# Side-chain preferences of a minibinder against HisH

The binder covers a patch of helix, strand and loop on HisH, a subunit of imidazole glycerol phosphate synthase. This surface mixes aromatic side chains with polar and basic ones. Every structure and effect reported here is computed, not measured.

Target sequence: MQTVALIDYGSGNLRSAEKALREAARRRALDADIVVTADPDLVAKADRVFLPGVGAFASCRAGLDATGVYEAMNQAVHGRGVPFMGICVGHQLLATEGLEFGVTPGLNWIQGQVKKLEPNDPTLTIPHMGWNAISLVRPHALFAGIDDGAHMYFANSFALTPSHVEDVVATADHGGPFTAAVAKDNVAGVQFHPEKSQASGLALLANFLEWRP

Starting binder, 94 residues: GRRFTREERREARRQYREVLRALGDMVRAKMRGDDEEEERAFRRAVRASNRLERDFPRESGPYQRFEMFIVLLLDDEEQLEYIRRAIRRLERED

Folding the sequences together gives this model.
């Protein structure tokens, strides 16, 4: 039985994320205990860490600081090497910094910046909302069994631009390409909401539960 | 951007009803555990939503906002209730 810490730092649709992780485990007959928690001791001991997030980059960063879970996440992920996945703003927090309403430091686990989308088509709206196809840039265990062009649900005005192209796993297009997924060592992030992306989203979550980086 | 004519607004509403019907089918299939119909309905919703955005890009914003509200913020039963209400309103406008 592996323990998956679903971080409750005051952001994200925790119920939807929890349900999706449990359903992904069930579909693959995986033995996983999904624990929604803000307790640093539970986070530090977890076998996997899952970071949701919605809203402003700075608000989410402040939430991590205020709850005390940041150091426990760092200890689990970098100290013990457990698999980590961030989604949406949780993915964005992996960056060196976010440029939403000024400059806010991120975790710097995936070097790069979170910047506003700049569609080259003036008819396209910001935020980018809806189902959109992802383009797989390179093979990765997280996308095993997921077709190039699979549709995922996006709701973002900003995106992470990694400093290192090798950290990019998938892109999407909204008047030009932007990074949809990153991975480096045991750390991964997706800009989309796998918990709202039906079969392809559940497959990605199940791959995360099996991932041994 | 260009203002929509009466005919164009009617067509946009028709396309949006297709999105809403496909979303409703998807949620109903999910609630009864019909994975194959859920996936088929999802693909229909994606195609209809993409067509609406392509055909009416500047005027699709309110539809996309409502879609986001349904998908991200509501559970299955609430989604069906809001979908039903939206379809009825659009039908009355035609």
């Amino acid at each position: 039985m592996q323990t998956v810490a679903l971080i409750d730092y005051g952001s994200g649709n925790l119920r939807s994320a929890e349900k999706a992780l449990r359903e992904a485990a069930r579909r693959r007959a995986l033995d996983a205990d999904i624990v929604v928690t803000a307790d640093p001791d539970l986070v530090a001991k977890a076998d996997r860490v899952f970071l949701p997030g919605v809203g402003a980059f700075a608000s989410c960063r402040a939430g991590l600081d205020a709850t005390g879970v940041y150091e426990a996440m760092n200890q689990a992920v970098h100290g013990r090497g457990v698999p980590f996945m961030g989604i949406c703003v949780g993915h964005q927090l992996l960056a060196t910094e976010g440029l939403e309403f000024g400059v806010t430091p991120g975790l710097n686990w995936i070097q790069g910046q979170v910047k506003k989308l700049e569609p080259n088509d003036p008819t396209l709206t910001i935020p980018h909302m809806g189902w959109n196809a992802i383009s797989l840039v390179r093979p990765h265990a997280l996308f095993a069994g997921i077709d190039d062009g699979a549709h995922m649900y996006f709701a973002n005005s900003f995106a992470l631009t990694p400093s290192h192209v090798e950290d990019v796993v998938a892109t999407a297009d909204h008047g030009g390409p932007f990074t949809a997924a990153v991975a480096k060592d045991n750390v991964a992030g997706v800009q989309f909401h796998p918990e709202k992306s039906q079969a392809s989203g559940l497959a990605l979550l199940a791959n995360f539960l099996e991932w041994r980086p | 951007g260009r203002r929509f004519t009466r005919e164009e607004r009617r067509e946009a509403r028709r396309q949006y009803r297709e999105v809403l019907r496909a979303l409703g089918d998807m949620v109903r299939a999910k609630m009864r555990g019909d994975d194959e119909e859920e996936e088929r309905a999802f693909r229909r919703a994606v195609r209809a939503s993409n067509r609406l955005e392509r055909d009416f890009p500047r005027e699709s914003g309110p539809y996309q906002r409502f879609e986001m509200f349904i998908v991200l913020l509501l559970d299955d039963e609430e989604q069906l209730e809001y979908i039903r209400r939206a379809i009825r309103r659009l039908e009355r406008e035609d």

Initially, binder helix 2 lies against target W131, H151 and Q198, while helix 3 runs over target M129, Y153, H193 and K196. Each mutant is built on, and compared with, the working design, the best so far. Mutations always refer to binder positions.

## Helices 2 and 3

If the binder undergoes F to H at position 42, its complex is predicted to form much more readily. Both rings, on helix 2, pack against target W131 and Q198. New hydrogen bonds appear elsewhere, from binder E38 to target Q198 and binder E67 to target Y153. A smaller, polar ring may suit a site shared by tryptophan and glutamine. This mutant becomes the working design.

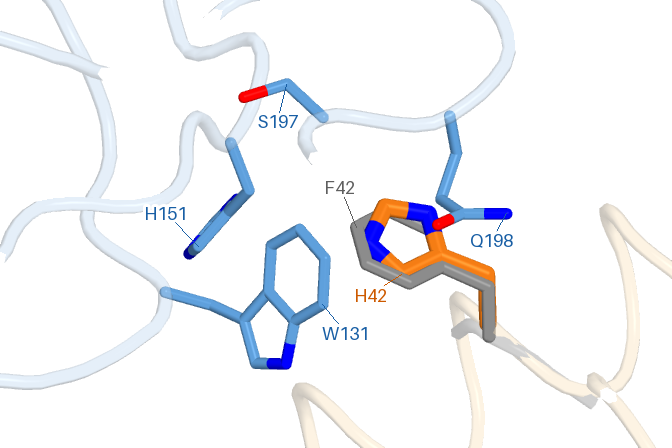
F to H at position 42 near target W131, H151 and Q198, with the old side chain gray, the new one orange and target residues blue. The close-ups each come from a single predicted structure, whose polar contacts are dashed; the text goes by what most predictions agree on, which may be fewer bonds.

Scoring of S to Q at position 49, E to I at 67, M to A at 68 and L to F at 73 predicts a place above the working design. Where serine made no steady contact, Q49 packs on target G130 and W131 and hydrogen-bonds to the W131 backbone. Binder I67 and A68 give up hydrogen bonds to target Y153, though A68 still meets M129, and F73 grazes target N13 and V54. Binder M26 gains target W131, while E38 trades its bond to target Q198 for packing. Fuller coverage of W131 may explain the gain, but no mutation is isolated. All four are carried forward.

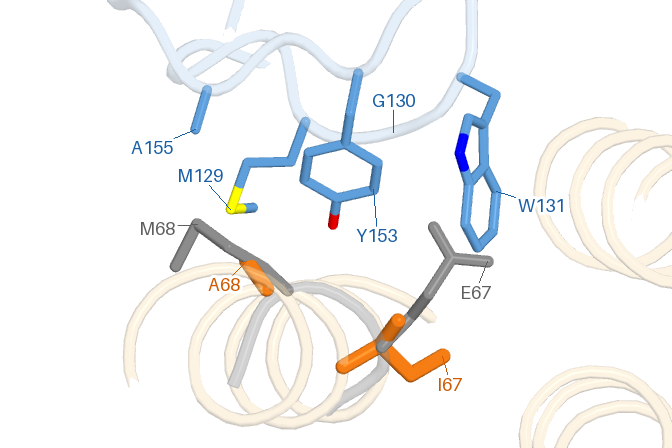
M to A at position 68 and E to I at 67, with target M129, W131 and Y153.

Binding is examined for Y to F at position 63, and the predicted result is parity. Neither helix 3 ring steadily touches the target, so the hydroxyl appears dispensable, although binder E38 regains its bond to target Q198. The mutation is not kept.

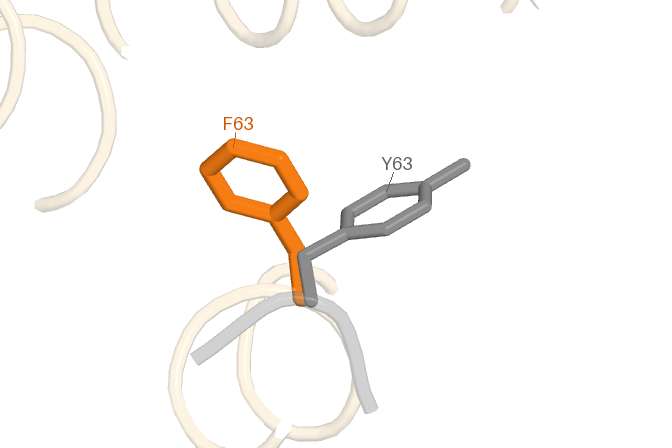
Y to F at position 63, with no target residue near enough to draw.

With V to M at position 46, Q to L at 49, A to D at 68 and L to K at 72, predicted affinity is sharply down, and no reliable complex emerges. Binder V46 had packed on target W131 and H151, and L72 on target Y153 and H193. Leucine cannot make the side-chain hydrogen bond of Q49, and charges at 68 and 72 may be costly to bury.

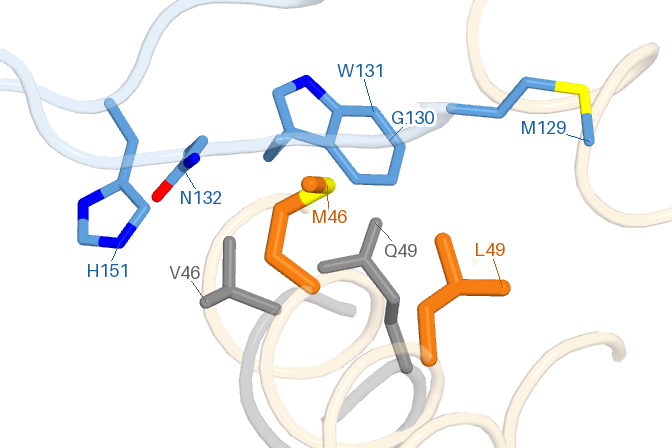
V to M at position 46 and Q to L at 49, overlaid on the earlier pose near target G130, W131 and H151.

With A to T at position 45, the complex is expected to form about as readily, and alanine stays. Both helix 2 residues pack on target W131, suggesting room for a little extra bulk without benefit.

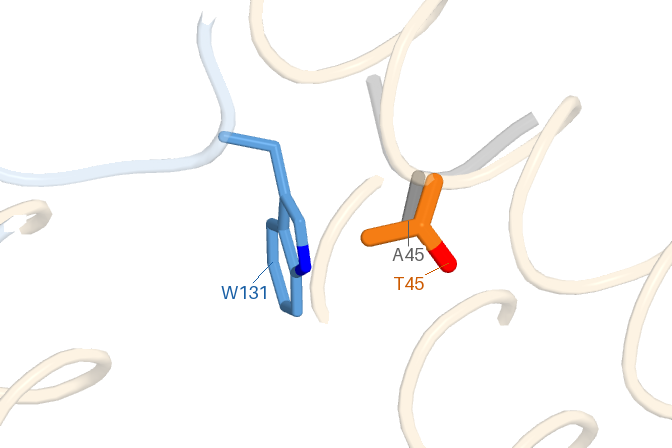
A to T at position 45 beside target W131.

Scoring of M to W at position 26, V to K at 46, A to E at 68 and L to Q at 72 predicts a place far below the working design. The binding pose is uncertain. Three nonpolar contacts become charged or polar, and a bulky ring replaces the helix 1 methionine that met target W131 and Q198. Poorer packing is plausible, but its source is unresolved.

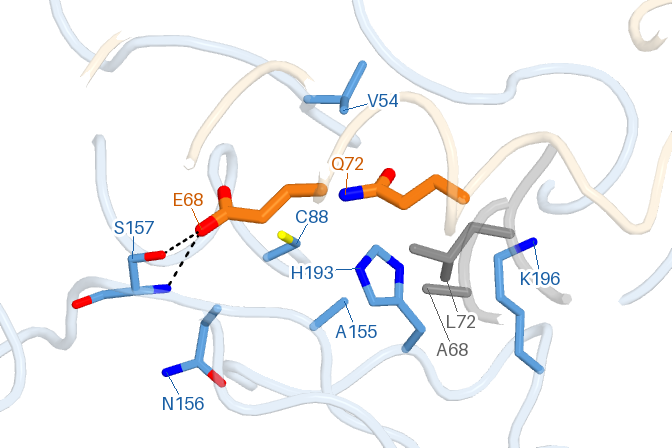
L to Q at position 72 and A to E at 68, with target A155, H193 and K196.

## The polar rim and adjoining contacts

For D to E at position 75, predicted binding is on a par with the working design, which is retained. The loop aspartate forms salt bridges with target K19 and K196. The longer glutamate keeps K196 and exchanges K19 for a hydrogen bond to target S16, apparently an even trade.

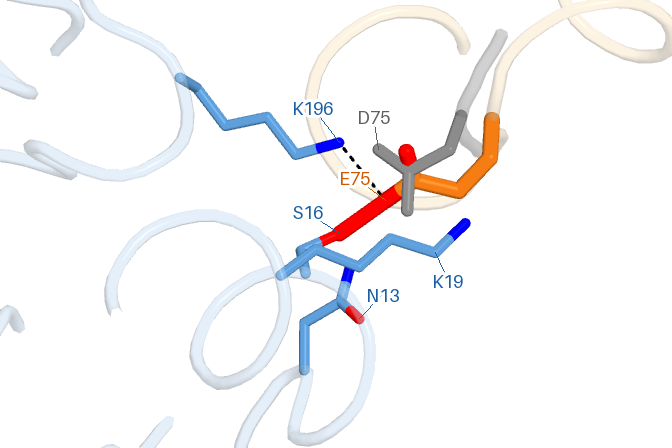
D to E at position 75 among target S16, K19 and K196.

For E to D at position 38, predicted affinity is essentially flat. The shorter helix 2 acid hydrogen-bonds to target Q198 instead of packing against it. Either contact seems to serve, and E38 stays.

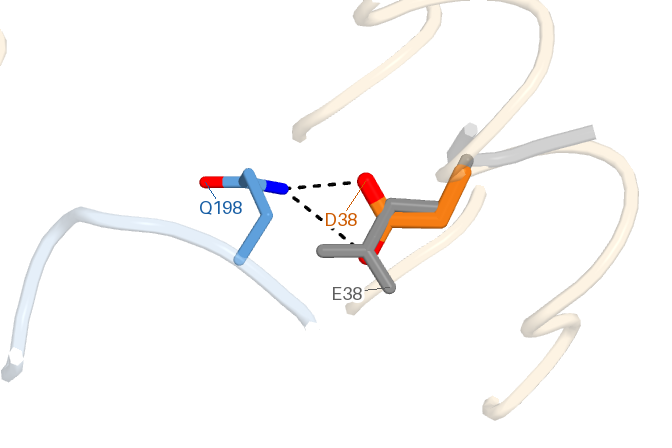
E to D at position 38 beside target Q198.

If the binder undergoes L to E at position 23, D to L at 35, R to Q at 65 and L to K at 74, its complex is predicted to form far less readily. No dependable pose remains. The original residues respectively packed on target W131, paired with R27, packed on M129 and made a backbone hydrogen bond to K196. An acid against tryptophan, or a lysine near the target's lysines, could be unfavorable.

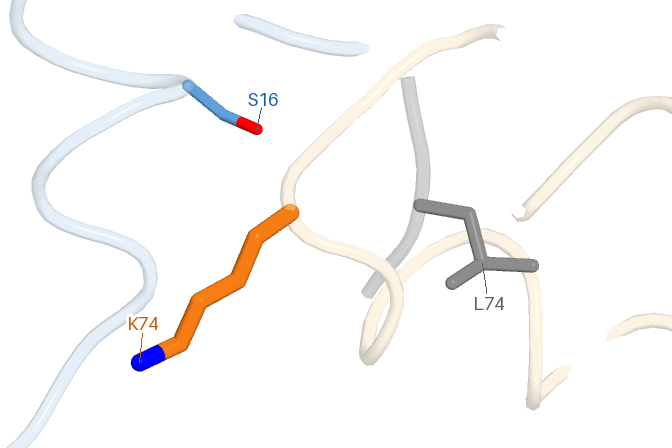
L to K at position 74 near target S16.

Scoring of V to Q at position 46, Q to W at 49, I to L at 67 and V to D at 71 predicts a large drop, with no well-defined complex. Binder V71 had packed on target W131, Y153 and K196, so aspartate puts charge into a largely aromatic site. Both valines become polar, and W49 may crowd the target loop, leaving several possible causes.

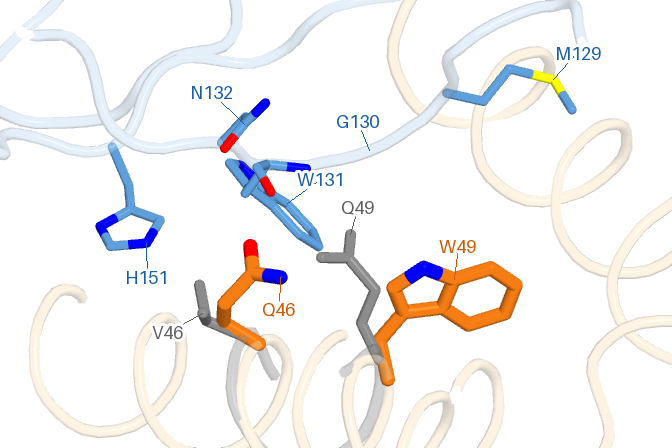
V to Q at position 46 and Q to W at 49, overlaid on the earlier pose near target G130, W131 and H151.

For L to I at position 23, the computed binding result is parity. Both helix 1 side chains pack on target W131, which seems to accept either hydrophobic shape. Leucine is retained.

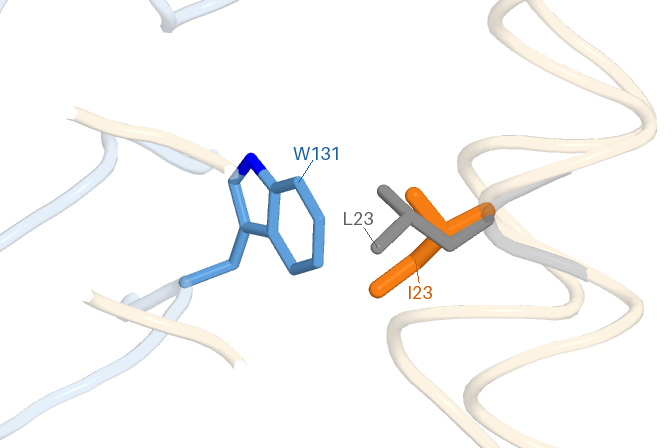
L to I at position 23 beside target W131.

With D to S at position 35, E to N at 38, E to D at 53 and D to N at 75, predicted affinity is about unchanged. Binder S35 only brushes target R27, N75 loses both lysine salt bridges, and D53 loses a marginal contact with target M129. Binder N38 hydrogen-bonds to target Q198. The salt bridges appear dispensable, perhaps because water competes for these charges. None of the mutations is kept.

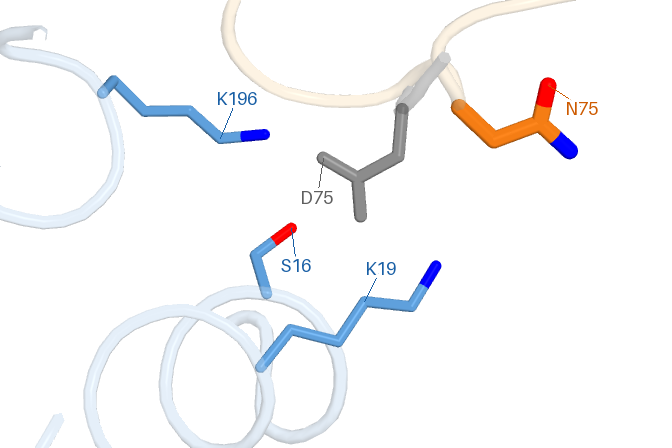
D to N at position 75 near target S16, K19 and K196.

With D to E at position 35, R to F at 65, D to Q at 76 and L to A at 90, the complex is expected to form about as readily. Binder E35 pairs with target R26 and R27 but approaches the like charge of target E23, while binder Q76 loses a salt bridge to target K19. Binder F65 preserves packing on target M129, and position 90 on helix 4 makes no steady contact either way. Gains and losses may cancel, and the working design stands.

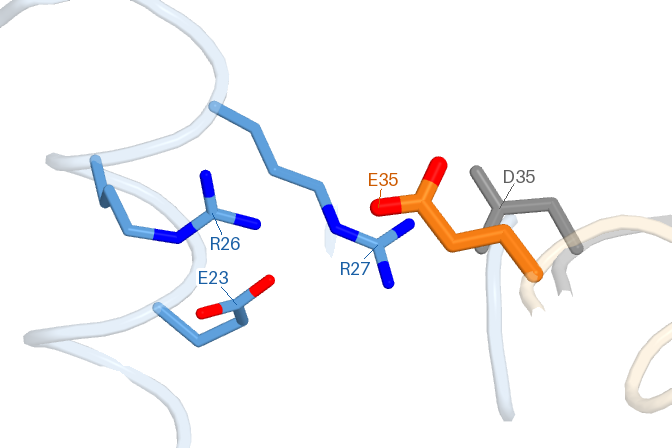
D to E at position 35 with target E23, R26 and R27.

## The aromatic patch and flanking loops

Scoring of E to H at position 38, V to F at 46, V to Q at 71 and D to W at 75 predicts a place far below the working design, without a trustworthy pose. Since 38 and 75 tolerate other substitutions, suspicion falls on replacing the two valines beside target W131, although the new rings at 38 and 75 are untested alone.

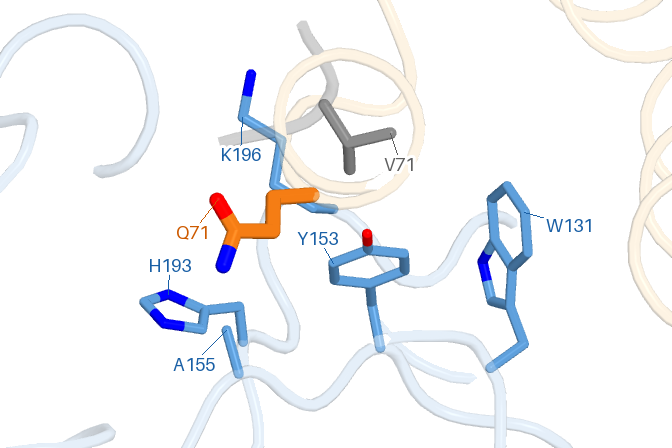
V to Q at position 71, overlaid on the earlier pose near target W131, Y153 and K196.

For L to I at position 23, V to M at 46, P to L at 57 and R to L at 58, the predicted result is a large loss in binding. Binder I23, M46 and L57 keep their predecessors' contacts, but L58 loses the hydrogen bond to the backbone of target P122. Binder Q49 loses its packing on target G130 and its bond to W131, and E38 leaves target Q198. As I23 is neutral alone, likelier causes are the longer methionine shifting helix 2 or the changes at 57 and 58.

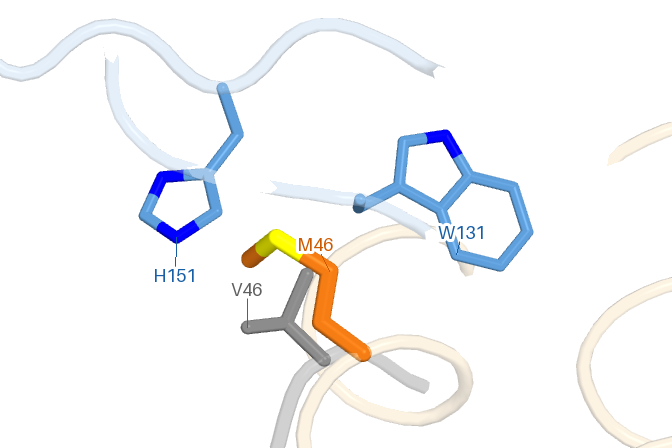
V to M at position 46 against target W131 and H151.

For L to D at position 74, predicted affinity is down. The loop residue exchanges its backbone bond to target K196 for packing on N13 and R15 and hydrogen bonds to R15 and S16. Binder F73 takes over the K196 bond. These added contacts do not explain the loss, though rearranging the loop may carry a cost.

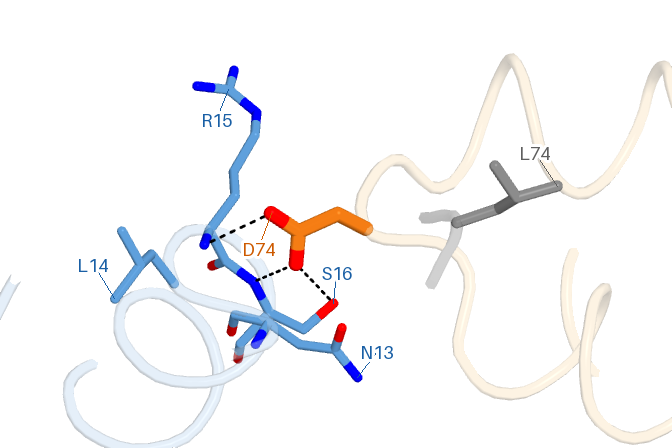
L to D at position 74 near target N13, R15 and S16, with the old binder overlaid on the new pose.

If the binder undergoes H to F at position 42, Q to A at 49, E to L at 59 and F to Y at 73, its complex is predicted to form far less readily. Binder F42 still packs but lacks the hydrogen bond that H42 makes to target W131 in the working design. Binder A49 loses target G130 and the W131 backbone bond, M26 leaves W131, and E38 leaves target Q198. Positions 59 and 73 make little or no contact. The loss fits the earlier preference for H42, without isolating it.

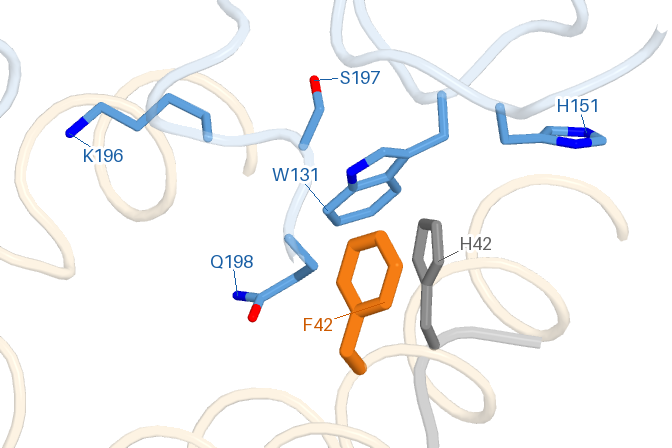
H to F at position 42 near target W131, H151 and Q198.

## What the target favors

The best design carries H42, Q49, I67, A68 and F73. Its interface is confidently modelled, and its predicted binding far exceeds that of the start.

Final binder: GRRFTREERREARRQYREVLRALGDMVRAKMRGDDEEEERAHRRAVRAQNRLERDFPRESGPYQRFIAFIVLFLDDEEQLEYIRRAIRRLERED

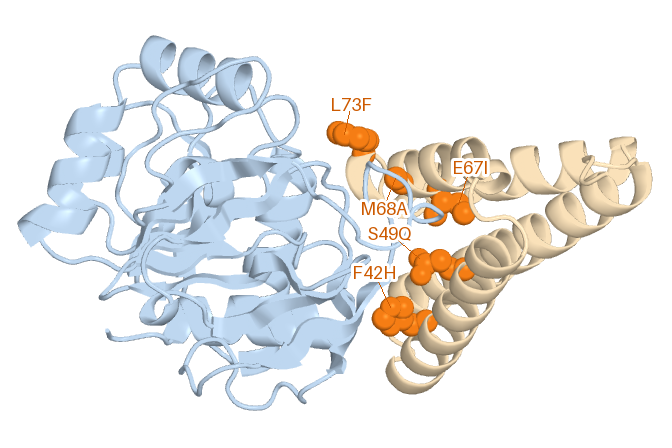
The final complex, with the target pale blue, the binder pale orange and side chains that differ from the start as orange spheres.

The predictions favor enclosing target W131 with nonpolar binder residues at 23, 26, 46 and 71, a small residue at 45, and hydrogen-bonding partners at 42 and 49. Histidine at 42 has the clearest support, while glutamine at 49 is tested only alongside other mutations. They also favor keeping binder A68 against target M129, L72 against Y153 and H193, and L74 with its backbone bond to K196.

The acidic rim at binder positions 35, 38, 75 and 76 tolerates several polar replacements without predicted gain. The changes to avoid are aspartate at 74 and, on evidence from combined mutants only, larger or polar residues at 46, polar or charged residues at 68, 71 and 72, and loss of the hydrogen bonds at 49 and 58.